Substitutions in a minibinder against a bacterial DUF3617 domain-containing protein

Target sequence: MHNYLYVALISLFISSAWAETPKDMPKRKSGLWDLSMKMDAGPAPMRMQQCVDEKSDDLMQQQGEKQTKANCSKNTFSKAGNRVTSESVCKIGETTATTKAVFSGDFSTAYRGEIHSSYSPPMHGMKESNQTIEAKWLGPCKTGQKPGDVMMPGMGTMNPAEMMKNLPKGVGGR

Starting binder sequence: MTKREFARKVRDRLSRSPSEEAQVLKAILERTGSVEAAFVVLSPYYGDPPSMQEPKVIIERAKA

All structures and effects were computational predictions, and nothing was measured in the laboratory.

1. Binder Glu20, which lay in helix 2 against target Leu167, Val171 and Gly172, was changed to Asp. Modeling suggested that the binder lost much of its affinity, and the starting design remained the template. No reliable pose emerged. Asp keeps the charge but has less reach, which may have mattered.

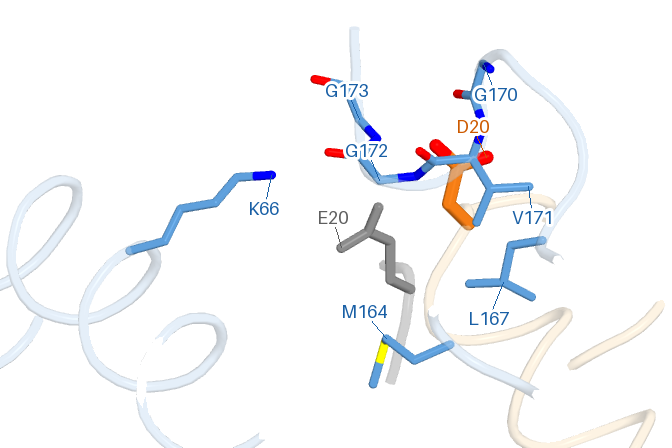
Glu20 to Asp is overlaid on the earlier pose, with the old side chain gray, the new one orange and target residues, including Leu167, Val171 and Gly172, blue. Each close-up shows one of several predicted models, with close polar atoms joined by dashes; only those that persist from model to model count as bonds in the text.

2. This round combined Glu20 to Pro, Val24 to Leu, Val40 to Ala and Glu54 to Tyr. On the target, Glu20 had touched the Leu167 loop, Val24 and Val40 methionine-rich patches, and Glu54 Met123 and His124. Predicted affinity rose, and the variant became the template. Leu24 and Ala40 each kept some methionine contacts, Pro20 only grazed target Leu167, and Tyr54 lacked the hydrogen bond Glu had made to target His124. No single substitution could be credited, although Glu20 was evidently dispensable in this combination.

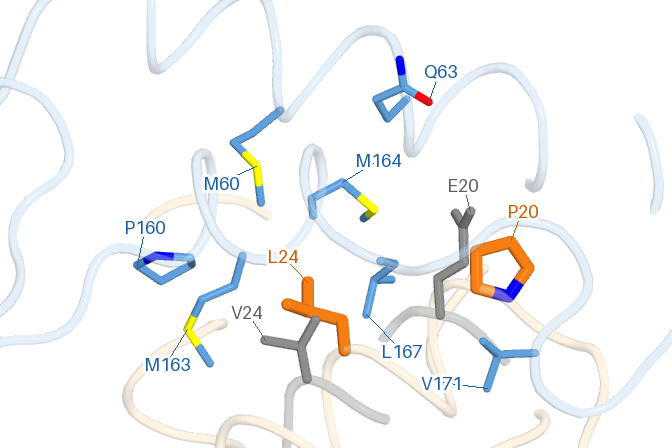
Val24 to Leu and Glu20 to Pro are shown with target Met163, Met164 and Leu167.

3. Binder Glu21, which now rested against target Gln67, was changed to Val. The variant was predicted to bind better than the template and replaced it. Val21 kept the same contact, while binder Pro50 gained one with target Ile92. The local contacts did not explain the gain.

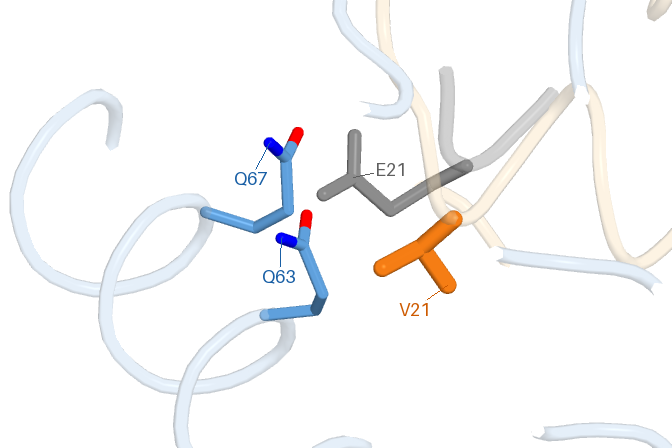
Glu21 to Val is shown with target Gln63 and Gln67.

4. Binder Arg31 in helix 2, hydrogen-bonded to the backbone of target Thr157, was changed to Leu. The modeled interface was far less stable, and the template was kept. The variant could not be placed with confidence. Leu has no side-chain donor, so loss of that bond was a likely cause.

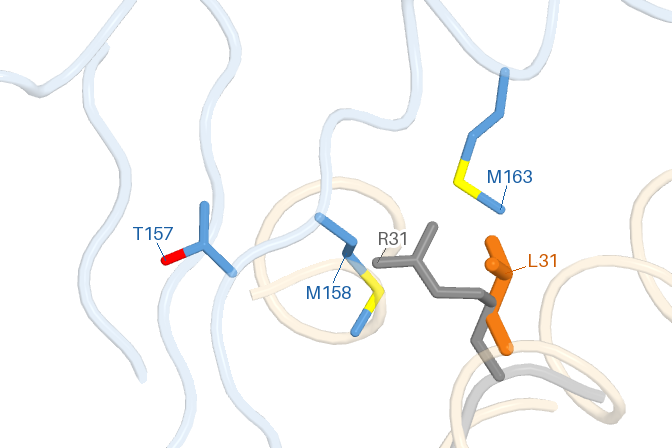
Arg31 to Leu is overlaid on the earlier pose beside target Thr157 and Met158.

5. Glu36 to Phe, Tyr45 to Asn, Gly47 to Phe and Gln53 to Met were made together. Binder Glu36 and Gly47 had made only glancing contacts, whereas Tyr45 and Gln53 had hydrogen-bonded to target Gln50 and Tyr119, respectively. The complex was predicted to form far less readily, and the variant was dropped. In a shifted pose, Phe36 met target Met39 and Met46, and Phe47 target Arg28. Both hydrogen bonds were gone, which may have outweighed the new packing.

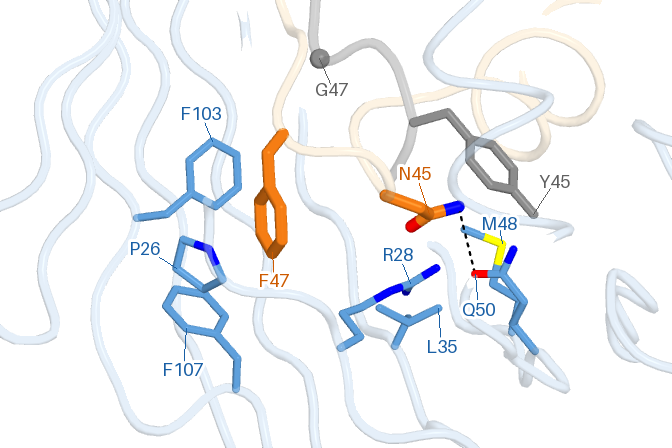
Tyr45 to Asn and Gly47 to Phe are shown with target Arg28, Gln50 and Phe107.

6. Binder Asp48, a loop residue hydrogen-bonded to target Ser117 and Ser129, was changed to Asn. The swap was expected to leave an about equally good binder, and the template stood. Asn48 lost both bonds and only brushed target Phe103, while binder Gln53 gained a bond to target Ser117. The Asp bonds thus seemed replaceable.

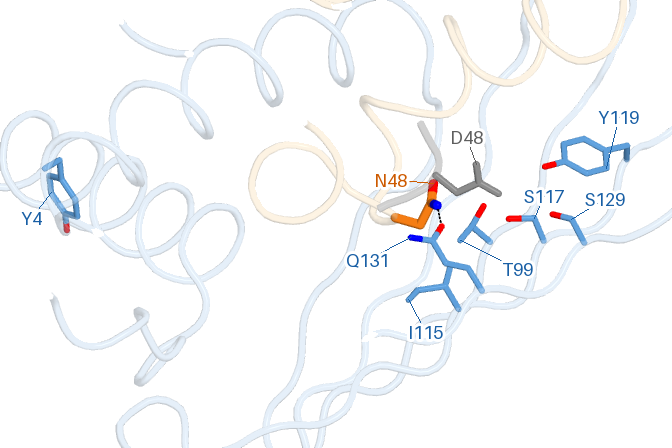
Asp48 to Asn is shown with target Ser117, Tyr119 and Ser129.

7. This round combined Leu24 to Asp, Ala37 to Leu, Asp48 to Leu and Gln53 to Ala. Binder Leu24 and Ala37 had sat against target methionines, while Asp48 and Gln53 had supplied hydrogen bonds. Modeling suggested a large loss of affinity, and the set was discarded. No dependable pose was found. A charge among methionines, crowding at position 37 or lost polar contacts could each have contributed.

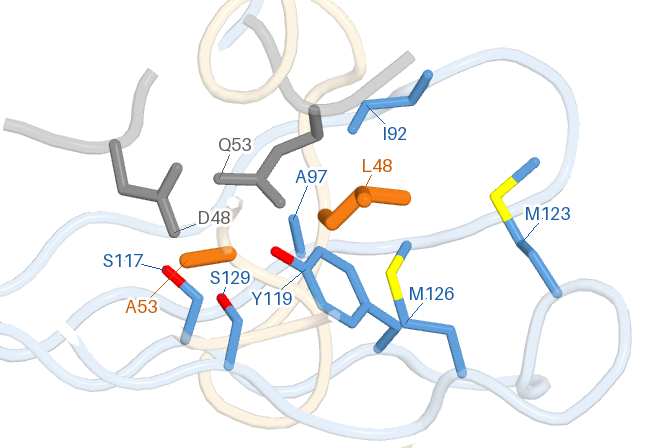
Asp48 to Leu and Gln53 to Ala are overlaid on the earlier pose near target Ser117, Tyr119 and Ser129.

8. Binder Ile28 in helix 2, which contacted target Met158 and Met163, was changed to Arg. The model put affinity far lower than before, so Ile was retained. The new contacts were uncertain, but a long, charged side chain probably suited this nonpolar patch poorly.

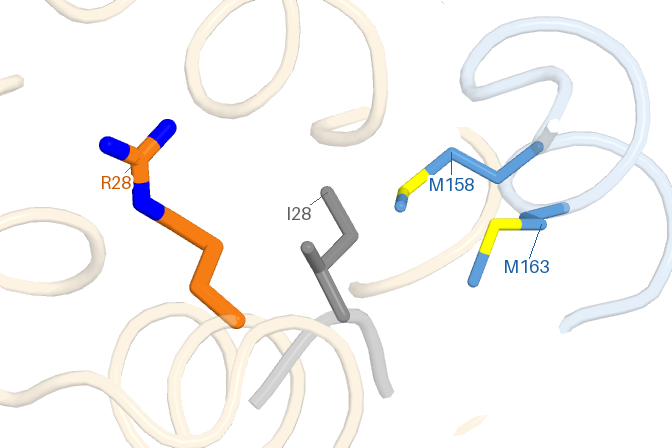
Ile28 to Arg is overlaid on the earlier pose beside target Met158 and Met163.

9. Binder Thr32, at the end of helix 2 against target Met155 and Met158, was changed to Phe. Against the template, the variant was predicted to be a far poorer binder and was set aside. It had no well-defined pose. Although aromatic rings often pair well with methionine, this one may have been too bulky.

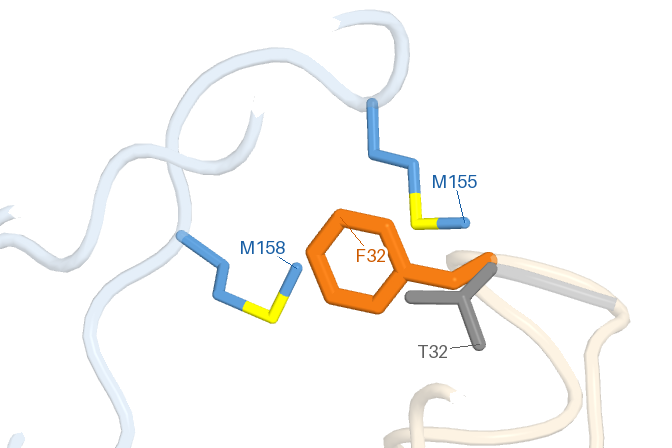
Thr32 to Phe is overlaid on the earlier pose beside target Met155 and Met158.

10. Pro18 to Leu, Arg31 to Met, Tyr45 to Lys and Arg61 to Leu were made together. Binder Pro18 and Arg61 had lightly touched target Val171 and His124, while Arg31 and Tyr45 had hydrogen-bonded to target Thr157 and Gln50. The computed interface was much less stable, and none was kept. Without a trustworthy pose the cause was unresolved, though round 4 had suggested that position 31 was sensitive.

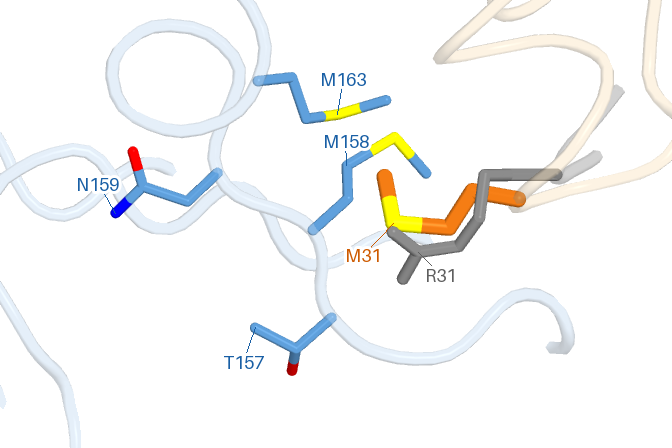
Arg31 to Met is overlaid on the earlier pose beside target Thr157 and Met158.

11. Binder Tyr45 in helix 3 was changed to Phe. It had hydrogen-bonded to target Gln50 and lain against target Asp57, Met60 and Pro160. The complex was predicted to form much less readily, and Tyr stayed. New contacts could not be assigned reliably. Since only the hydroxyl was removed, that group probably helped to seat the ring.

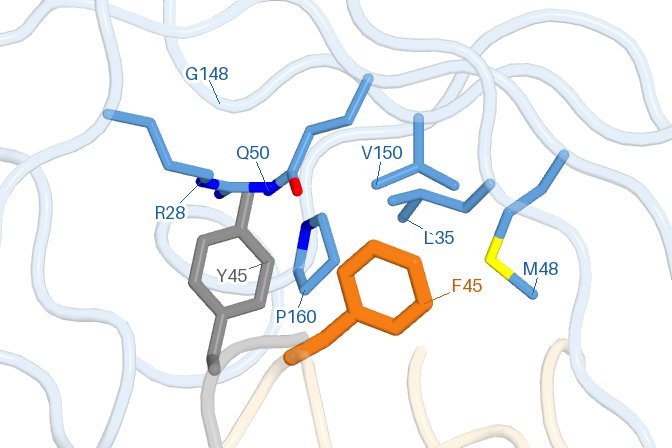
Tyr45 to Phe is shown with target Arg28, Gln50 and Pro160.

12. The binder's C-terminal Ala64, which had no consistent target contact, was changed to Gln. The swap gave a stronger predicted binder, which became the template. Gln64 only skimmed target Met126, too little to explain the gain. Elsewhere, binder Leu42, Pro44 and Tyr46 picked up contacts with target Pro160, Gln50 and Gln63, respectively.

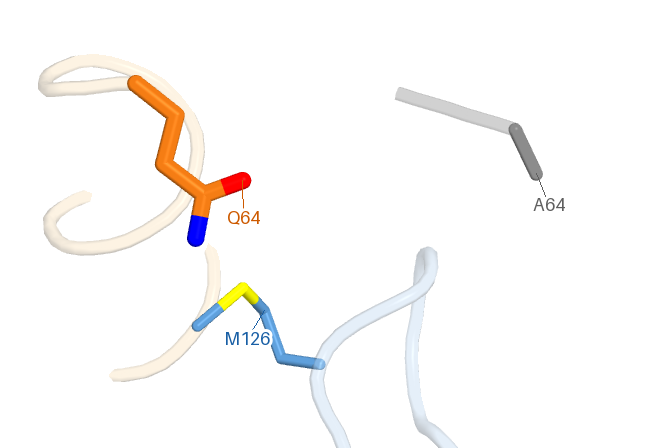
Ala64 to Gln is shown near target Met126, with the old binder overlaid on the new pose.

13. Binder Lys56 in helix 4, which lay along target Met39 and hydrogen-bonded to target Ser117, was changed to Arg. Modeling suggested that affinity fell sharply, and Lys was retained. Arg56 engaged target Ser129 instead, and binder Phe39 lost contact with target Met37 and Gln131. With charge conserved, the broader guanidinium group was the likely difficulty.

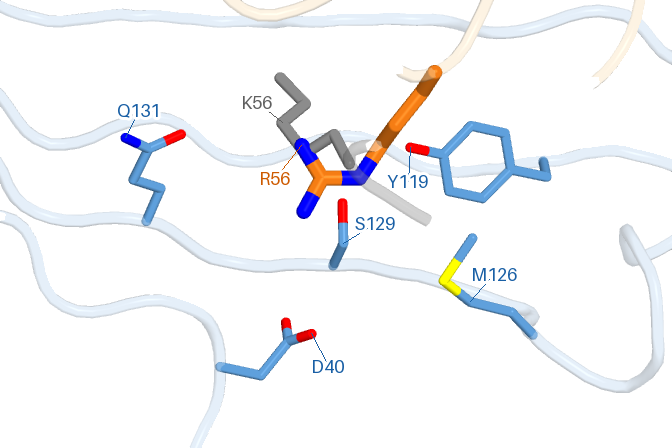
Lys56 to Arg is shown near target Ser129 and Gln131, with the old binder overlaid on the new pose.

14. Binder Tyr45, which in this template contacted target Met60 and Pro160, was changed to Ser. The model left affinity far lower than before, and the template was unchanged. Ser45 hydrogen-bonded to target Arg28 and, through the backbone, to target Tyr111, but these bonds apparently could not replace the ring's packing. Together with round 11, this suggested that both ring and hydroxyl mattered.

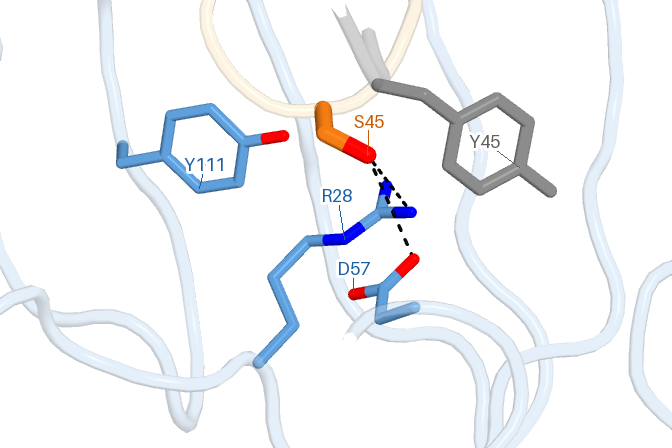
Tyr45 to Ser is shown near target Arg28, Asp57 and Tyr111, with the old binder overlaid on the new pose.

15. Binder Gln53 in helix 4 was changed to Leu. It had nestled against target Ile92, Ala97 and Tyr119 and hydrogen-bonded to target Thr99 and Tyr119. The variant was predicted to be a poorer binder than the template and was not adopted. Leu53 met target Cys90, Ile92 and Ala97 but made no hydrogen bonds, suggesting that this partly polar site favored an amide.

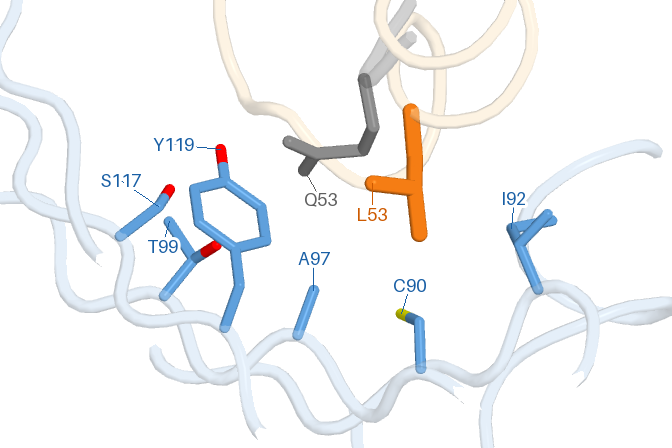
Gln53 to Leu is shown with target Ile92, Thr99 and Tyr119.

16. This round combined Arg13 to His, Tyr45 to Asp, Tyr46 to Asp and Gln64 to Ala. Both binder tyrosines had rested on target Met60, while Arg13 and Gln64 had made only marginal contacts. The modeled interface was far less stable, and the template was kept. No convincing pose remained. Replacing adjacent rings with carboxylates was a plausible cause, though the set also reversed round 12.

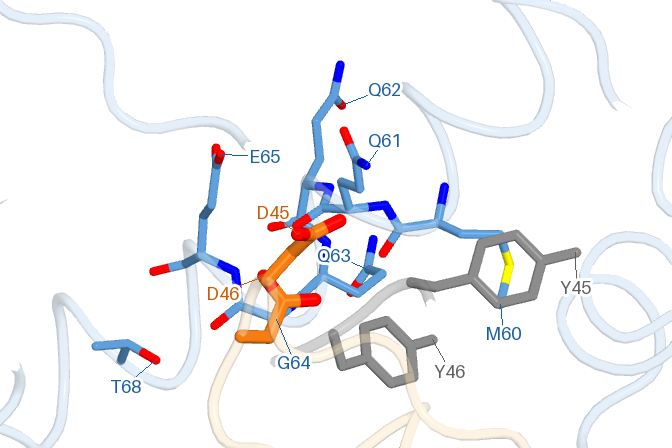
Tyr45 to Asp and Tyr46 to Asp are overlaid on the earlier pose near target Met60, Gln63 and Gly64.

The best design came from round 12 and was predicted to bind far better than the start. It carried Glu20 to Pro, Glu21 to Val, Val24 to Leu, Val40 to Ala, Glu54 to Tyr and Ala64 to Gln.

Final binder sequence: MTKREFARKVRDRLSRSPSPVAQLLKAILERTGSVEAAFAVLSPYYGDPPSMQYPKVIIERAKQ

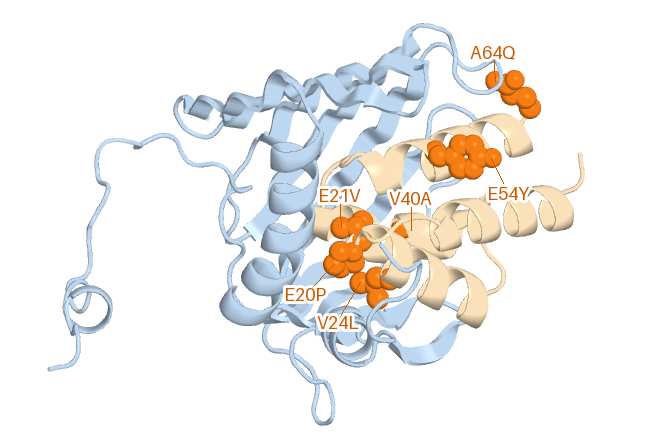
The final complex is shown with the target pale blue, the binder pale orange and side chains that differ from the start as orange spheres.

Overall, the predictions favored a binder that covered the target's many methionines with largely nonpolar side chains, namely Leu24, Ile28 and Thr32 in helix 2 and Ala37, Phe39, Ala40 and Val41 in helix 3. They also favored specific hydrogen-bonding residues: Arg31 for the backbone of target Thr157, Gln53 for target Thr99 and Tyr119, and Lys56 for target Ser117. Binder position 45 did best as Tyr, and every variant that replaced it fared far worse. Val21 and Gln64 each helped for unclear reasons, whereas Pro20, Leu24, Ala40 and Tyr54 were supported only as a group, and position 48 accepted Asp or Asn. The predictions disfavored Arg at binder position 28, a bulky ring at 32, Leu at 31 or 53, and even the conservative choices of Asp at 20, Phe at 45 and Arg at 56.